# Design review: a minibinder against interleukin-1

The target was interleukin-1 from Afrotheria, possibly a single domain of it.

Target sequence: MCSLPMARYYIIKDADQKTLYMRDGQLLVGDPDADNCCAEKICVLPNRALDRTKVPILLGIQGGSRCLACVETEEGPSLQLEDVSIEDLYKGGEQATRFTFFQSSMGSAFRLEAAAWPGWFLCGPAESQQPVRLAKESDPSARTEFYFEQSR

Starting minibinder: WGKNLDEFIKLLKKIAKEIRKSKQDVSYDFLKMLIFVFFDEENEEIFDEIIEELDKVAKIKSVKDKIKKLLKVLDKLIKKLEKLKKKQ

Predicted starting complex, target first:
Amino acid sequence: MCSLPMARYYIIKDADQKTLYMRDGQLLVGDPDADNCCAEKICVLPNRALDRTKVPILLGIQGGSRCLACVETEEGPSLQLEDVSIEDLYKGGEQATRFTFFQSSMGSAFRLEAAAWPGWFLCGPAESQQPVRLAKESDPSARTEFYFEQSR
Amino acid sequence: WGKNLDEFIKLLKKIAKEIRKSKQDVSYDFLKMLIFVFFDEENEEIFDEIIEELDKVAKIKSVKDKIKKLLKVLDKLIKKLEKLKKKQ
């Protein structure tokens, strides 16, 4: 019998209190109230097939029915939302590496590094109401610091 | 599987050592996520107790008292994990 852990849900905010939320099929960073939206409850499961000391996690939206994915493009790795169940990704182990982020602590904040592309991090642009994306660690304009608020 | 337990113990000891040196607080959500990542369902009772204690420590307003209590909770977790290691 598979021991599937219960997923945990978080509201994720940046250093300026901008929040991750969904609008028109995109995951944005900003003020959801200004768009008549609610904060997205990000669904989290671990990827225990990878090095657990790096805190490998999967990130889902819409109850875990879609997940954040890193895909290769001509311009480098890019963030996409894919219609895959977070529970199926959990069961997939190493096959889910491109959906996995390493969570690292930075004081009271954290960063989310793409497991499949070292040095690339989940980030929000400085402008509000813009899509979350991937950026290199060296990009000085990328806002890569986030805060979790656990939601039931 | 036993290797994961050793790694968890070593990581917790490293975190506690760094807190003792720096005297700085940590993200409690990060610690709970770390436990969640390492958690095996067969040891759920141990982790539930520790999670509850971490939630109580997180509410302490004095940073100095918070750090003292945090280190006690981490030491308690380490001891519980070392006992589990010996039963293998």

Every structure and every verdict on binding here came from computation rather than measurement.

## Helix 2 and the target's strands

Round 1 tried M33L+F36Q in the binder's second helix. Met33 had rested on target Tyr10, Val44, Ile57 and Phe148, while Phe36 lay against target Arg8, Val44, Leu45 and Pro46 and made a backbone hydrogen bond to Arg48. Next to the starting baseline, the variant was predicted to bind worse. Leu33 lost Ile57, and Gln36 kept the backbone bond but left its strand contacts to hydrogen-bond with the backbone of target Met6. Reduced nonpolar contact was the likely cost, though neither substitution could be blamed separately.

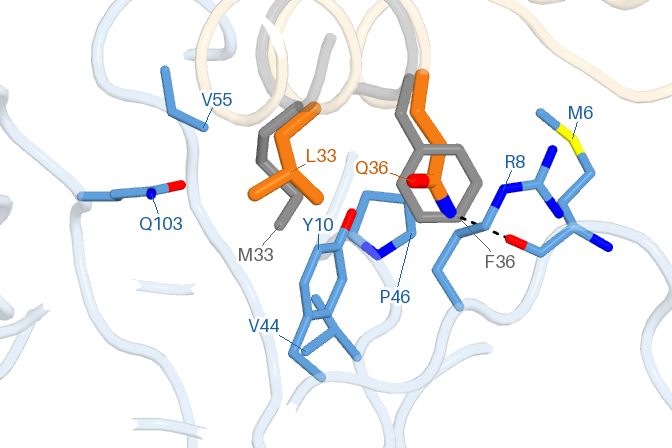
M33L+F36Q near target Met6, Arg8, Tyr10, Val44 and Pro46, with old side chains gray, new ones orange and target residues blue. In every panel, a dashed line is a polar contact in that particular model; the discussion ignores those that don't recur across predictions.

Round 2 tested F36S alone, removing the ring that had covered target Arg8, Val44, Leu45 and Pro46. Here the substitution lowered predicted binding. Ser36 retained only the backbone bond to target Arg48, which suggested that the large hydrophobic side chain mattered in its own right.

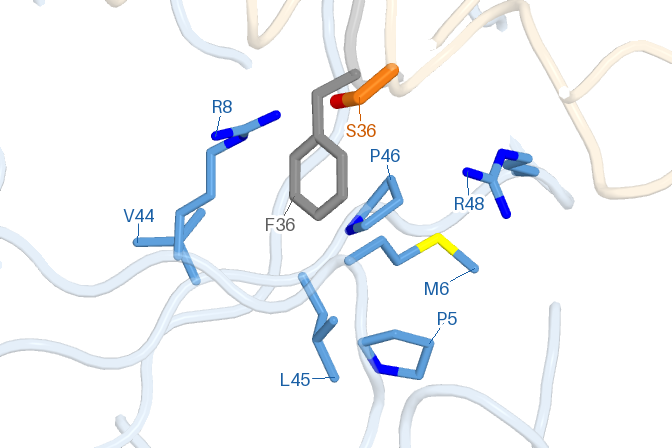
F36S with target Arg8, Val44, Leu45, Pro46 and Arg48.

## The loop after helix 2

Round 3 introduced D40E at a binder loop position with no steady target contact. With it in place, the modelled binder plausibly bound better, and it became the baseline. Glu40 formed a salt bridge with target Arg52, probably because one extra methylene brought the carboxylate within reach. Binder Phe38 also gained a backbone bond to Arg52, but that bond had appeared in both earlier variants too, making it a less convincing explanation.

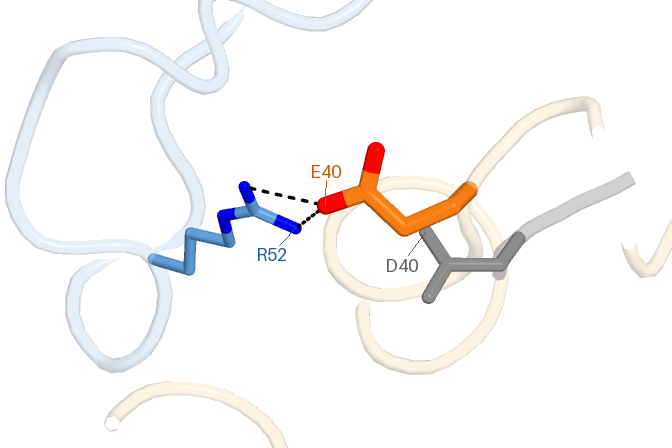
D40E beside target Arg52.

## The patch around target Val55

Round 4 made F30Y in helix 2, where the binder's Phe30 had sat against target Val55, Ser104, Ser105 and Phe110. The complex was expected to form about as readily, and the baseline stayed. Tyr30 kept all those contacts except Ser104. The ring apparently did the same job, and its hydroxyl found no hydrogen-bond partner on the target.

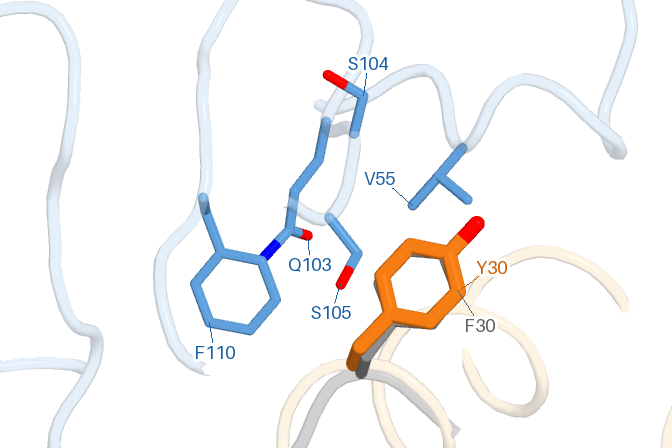
F30Y with target Val55, Ser104, Ser105 and Phe110.

Round 5 combined F30L+V37L. Phe30 had covered that same patch, and binder Val37 had nestled among target Pro46, Arg52, Val55 and Pro56, its backbone bonded to Arg48. Per the model, the pair probably lowered affinity sharply. No reliable bound arrangement emerged, so there were no new contacts to read. Losing the ring at 30, crowding the site at 37, or both could have been responsible.

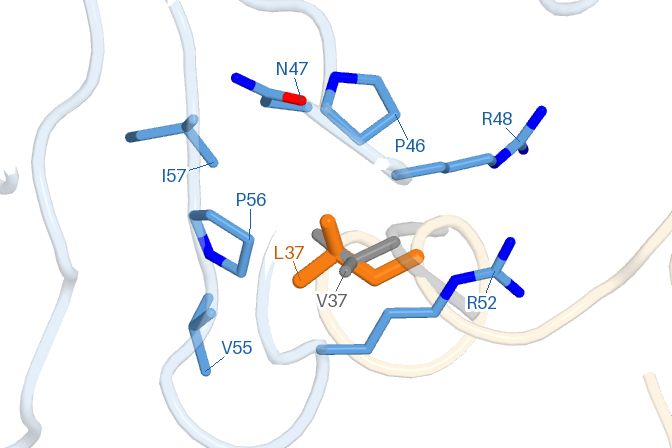
V37L among target Pro46, Arg48, Arg52, Val55 and Pro56.

## Around target Arg48 and Arg52

Round 6 tried F39H+E41P. Binder Phe39 had made only a backbone bond to target Arg48, whereas Glu41, in helix 3, had a salt bridge with Arg48, a hydrogen bond to target Tyr90 and contact with Pro5. Compared with the baseline, the variant was predicted to bind worse. His39 kept the backbone bond and added another hydrogen bond to Arg48, but Pro41 held no steady contact. The lost carboxylate was a plausible cause, as was proline's constraint on the backbone, though neither was isolated.

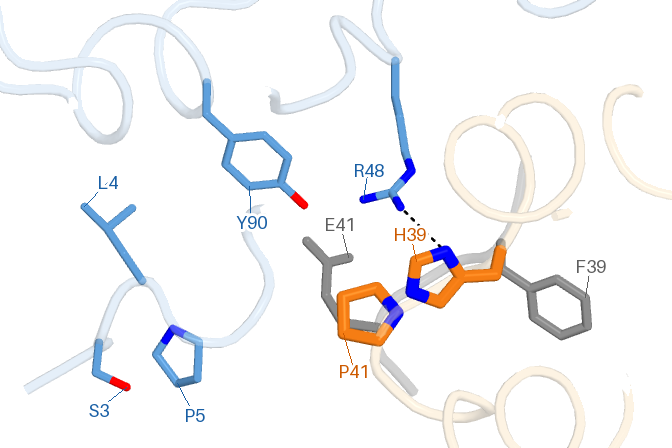
F39H+E41P near target Pro5, Arg48 and Tyr90.

Round 7 paired F30L+F38K. Phe30 had occupied the target's Val55 patch, while binder Phe38 had leaned on target Arg52 and Thr53 and bonded to Arg52 through its backbone. Here predicted binding fell steeply, and the binder could not be placed with confidence. Lysine would bring positive charge close to an arginine, but F30L had now featured in two large drops and was equally suspect.

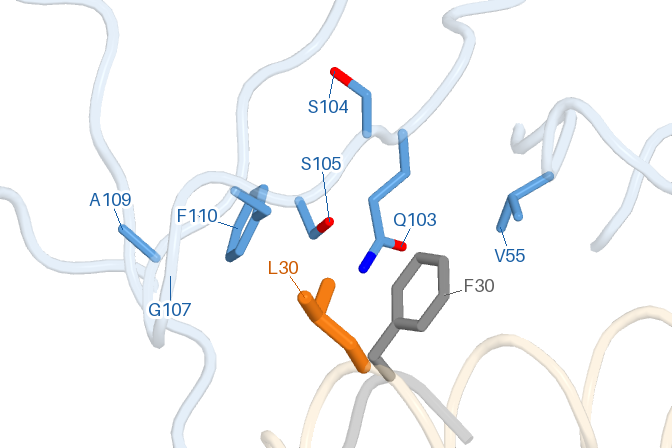
F30L with target Val55, Ser104, Ser105 and Phe110.

Round 8 made F38P+E41Y, replacing the ring beside target Arg52 and Thr53 and the acid that engaged target Arg48 and Tyr90. With both in place, the binder appeared to bind far worse in the model, which gave no dependable pose. Proline could have distorted the end of helix 2, and tyrosine could not supply a salt bridge. Their shares of the loss remained unknown.

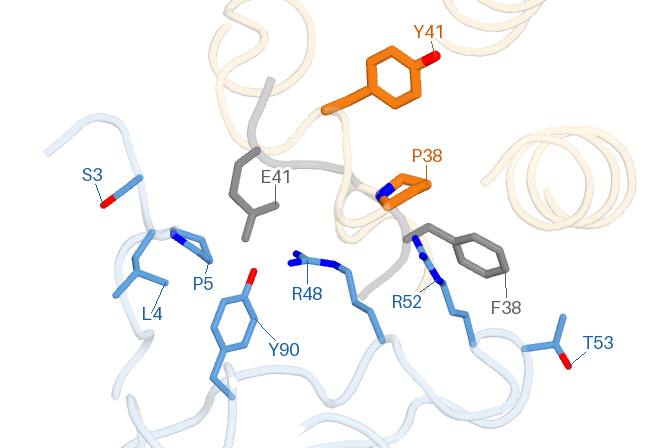
F38P+E41Y laid onto the earlier design's pose, with target Arg48, Arg52, Thr53 and Tyr90.

Round 9 tested V37A+E40Q. Val37 had filled the space between target Pro46, Arg52, Val55 and Pro56, and Glu40 had paired with Arg52. The complex was expected to form much less readily, and its geometry was left uncertain. Alanine would underfill the site and glutamine would remove the charge, so the pair may have weakened two neighboring holds at once.

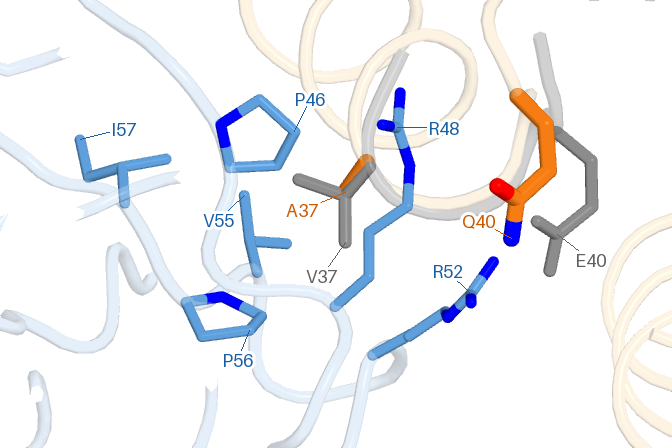
V37A+E40Q with target Pro46, Arg52, Val55 and Pro56.

## Helix 2 and its flanks

Round 10 tried L34I+F36H. Binder Leu34 had only grazed target Arg52 and Val55, while Phe36 lay on target Arg8, Leu45 and Pro46 with its backbone bonded to Arg48. According to the model, affinity probably dropped a great deal. Ile34 still brushed Val55. His36 kept Arg8 and bonded to the backbone of target Met6, but lost Leu45, Pro46 and the Arg48 bond. As with glutamine and serine, a more polar residue seemed a poor match here, although isoleucine's lower helix propensity might also have contributed.

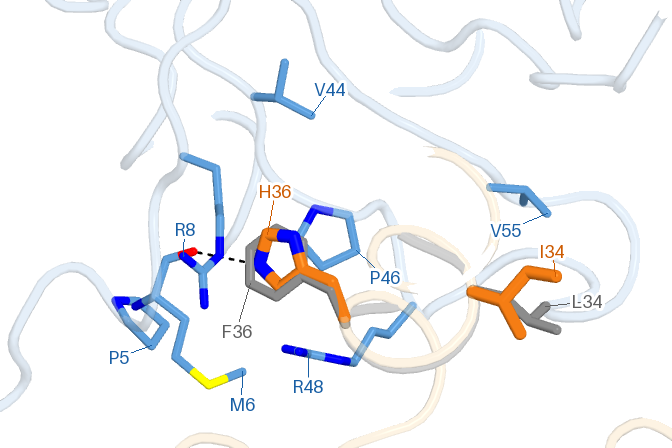
L34I+F36H with target Met6, Arg8, Pro46, Arg48 and Val55.

Round 11 introduced F39V+E49D. Binder Phe39 had offered just its backbone bond to target Arg48, and Glu49, in helix 3, had no steady target contact. Next to the baseline, this variant was predicted to bind better, and both substitutions were carried forward. Val39 kept the bond, and Asp49 made no lasting contact either. Elsewhere, binder Ser27, Asp29 and Phe30 picked up target Ser108, Phe148 and Gln103, respectively, while a few contacts lapsed, including Glu41's bond to target Tyr90. These shifts did not clearly explain the gain.

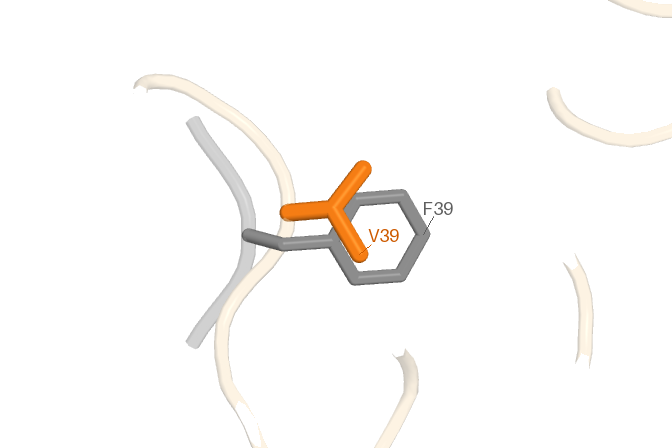
F39V, with no target residue close enough to be drawn.

Round 12 combined S27N+V37Y. Ser27, in the loop before helix 2, had touched target Ser108. Val37 had contacted target Pro46, Arg52 and Val55, with backbone bonds to Arg48 and Arg52. Here the substitutions greatly lowered predicted binding and left no trustworthy pose. Tyrosine was probably too bulky for a site that seemed to fit valine closely, but an effect of Asn27 could not be excluded.

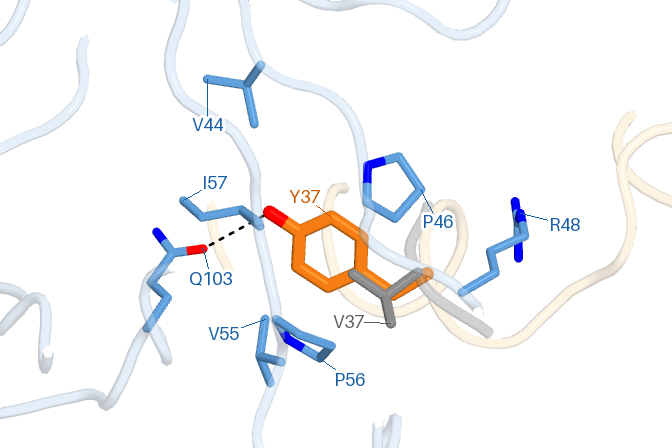
V37Y among target Pro46, Arg48, Val55, Pro56 and Ile57.

Round 13 made D29E+E44Q. Binder Asp29, in helix 2, had rested on target Phe148, and Glu44, in helix 3, had no steady partner. With the pair in place, the modelled binder plausibly bound better, and this became the baseline. Glu29 lay against target Phe110, and Gln44 lightly touched target Arg8 and Arg48. Binder Phe30 regained Phe110, Met33 exchanged target Phe148 for Gln103, and Phe36 added target Ala7, while Ser27 left Ser108. Glutamate's longer reach and greater helix propensity may have helped seat helix 2, but neither substitution was tested alone.

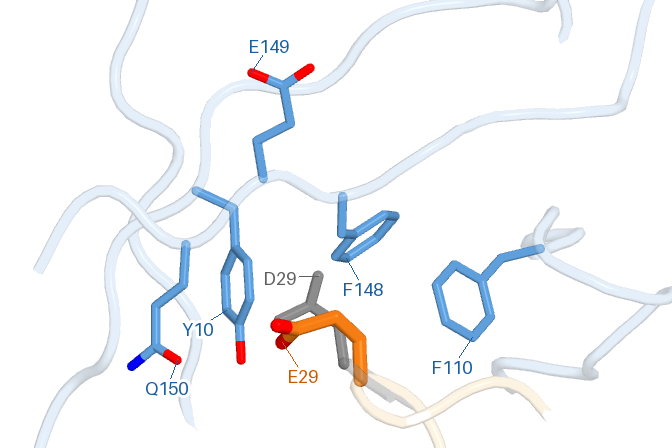
D29E with target Tyr10, Phe110, Phe148 and Gln150.

Round 14 tried V37G+F38D. Val37 had sat among target Pro46, Arg52, Val55 and Pro56, and Phe38 against Arg52 and Thr53, with backbone bonds to Arg48 and Arg52, respectively. The complex was expected to form far less readily, and no convincing placement was found. Both substitutions removed hydrophobic surface, and glycine could also have loosened the helix. Any attraction between aspartate and Arg52 was apparently not enough to compensate.

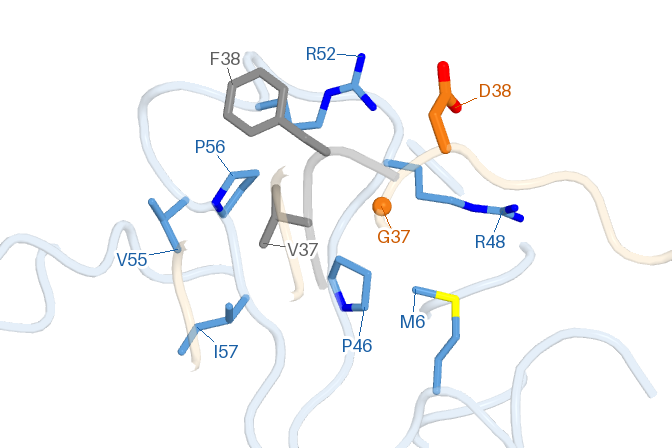
V37G+F38D with target Pro46, Arg48, Arg52, Val55 and Pro56.

## Helices 1 and 3

Round 15 tested N4Q+E41D. Asn4, in the binder's first helix, had touched target Arg52, and Glu41 now contacted target Met6 and hydrogen-bonded to Tyr90. Per the model, affinity probably stayed about level, so the baseline was retained. Gln4 kept Arg52, while Asp41 kept the Tyr90 bond and traded Met6 for a salt bridge with target Arg48. Both substitutions preserved the original chemistry, which likely explained the tolerance.

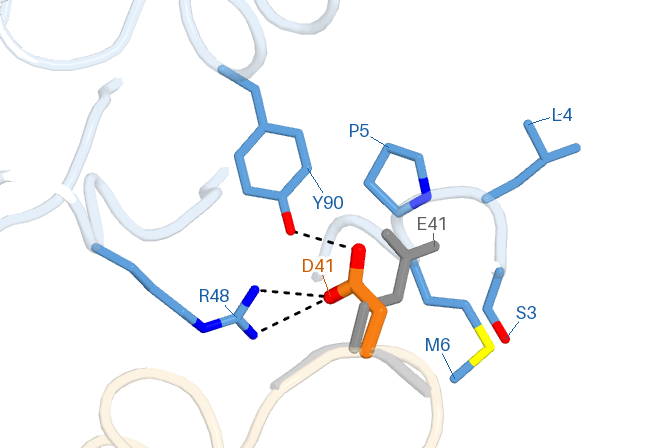
E41D near target Met6, Arg48 and Tyr90.

Round 16 paired E41D+I51L in helix 3. Glu41 had engaged target Met6 and Tyr90, and binder Ile51 had only skimmed target Arg8. Against the baseline, the variant was predicted to bind about equally well, and it was not adopted. Asp41 again bridged to Arg48 and bonded to Tyr90, and Leu51 remained marginal. Either acid seemed adequate at position 41.

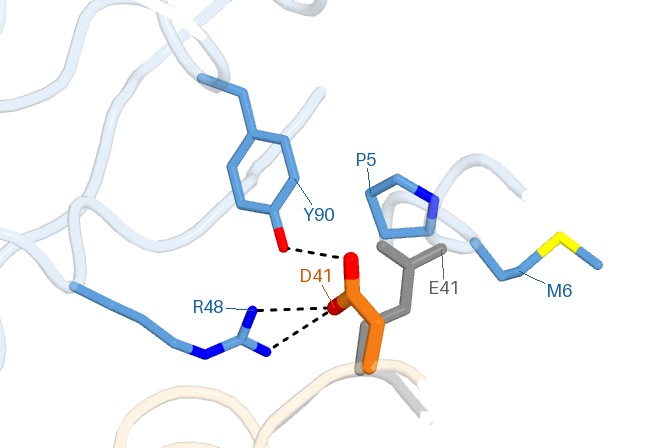
E41D with target Pro5, Met6, Arg48 and Tyr90.

## The resulting design

The best design came from round 13 and carried D29E+F39V+D40E+E44Q+E49D. It was predicted to bind far better than the start, with a confidently modelled interface.

Final sequence: WGKNLDEFIKLLKKIAKEIRKSKQDVSYEFLKMLIFVFVEEENQEIFDDIIEELDKVAKIKSVKDKIKKLLKVLDKLIKKLEKLKKKQ

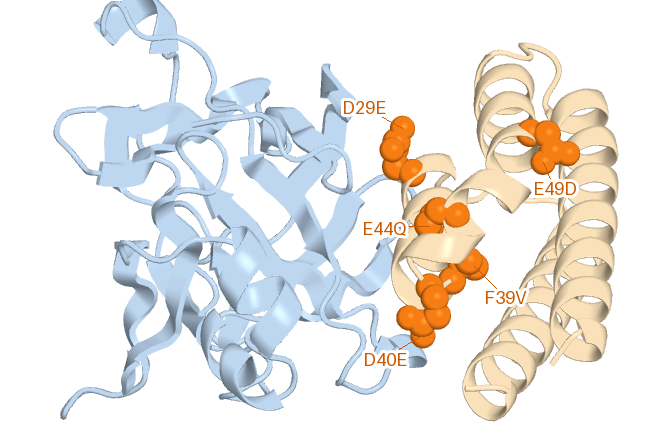
The whole final complex, with the target pale blue, the binder pale orange and side chains that differ from the start as orange spheres.

## What the target wanted from a binder

The predictions favored a hydrophobic face on the binder's helix 2. Phe36, over target Arg8, Val44, Leu45 and Pro46, had the clearest support. Position 30 accepted either phenylalanine or tyrosine against target Val55 and Phe110. Met33 reached target Tyr10, Val44 and Ile57, Val37 fitted between target Pro46 and Val55, and Phe38 lay against target Arg52 and Thr53. The case for those three rested on paired substitutions only.

Beside that face, the predictions favored acids near the target's arginines: glutamate at binder position 40 to reach Arg52, and glutamate or aspartate at 41 near Arg48 and Tyr90. Backbone bonds from binder positions 36, 37 and 39 to Arg48, and from 38 to Arg52, completed the hold. Position 39 did not need a ring, and Glu29, Gln44 and Asp49 were favored only as members of pairs.

The predictions argued against small or polar residues at 36. With less certainty about individual blame, they also disfavored leucine at 30, larger or smaller replacements for Val37, charge or proline at 38, and removing the acid at 40 or 41.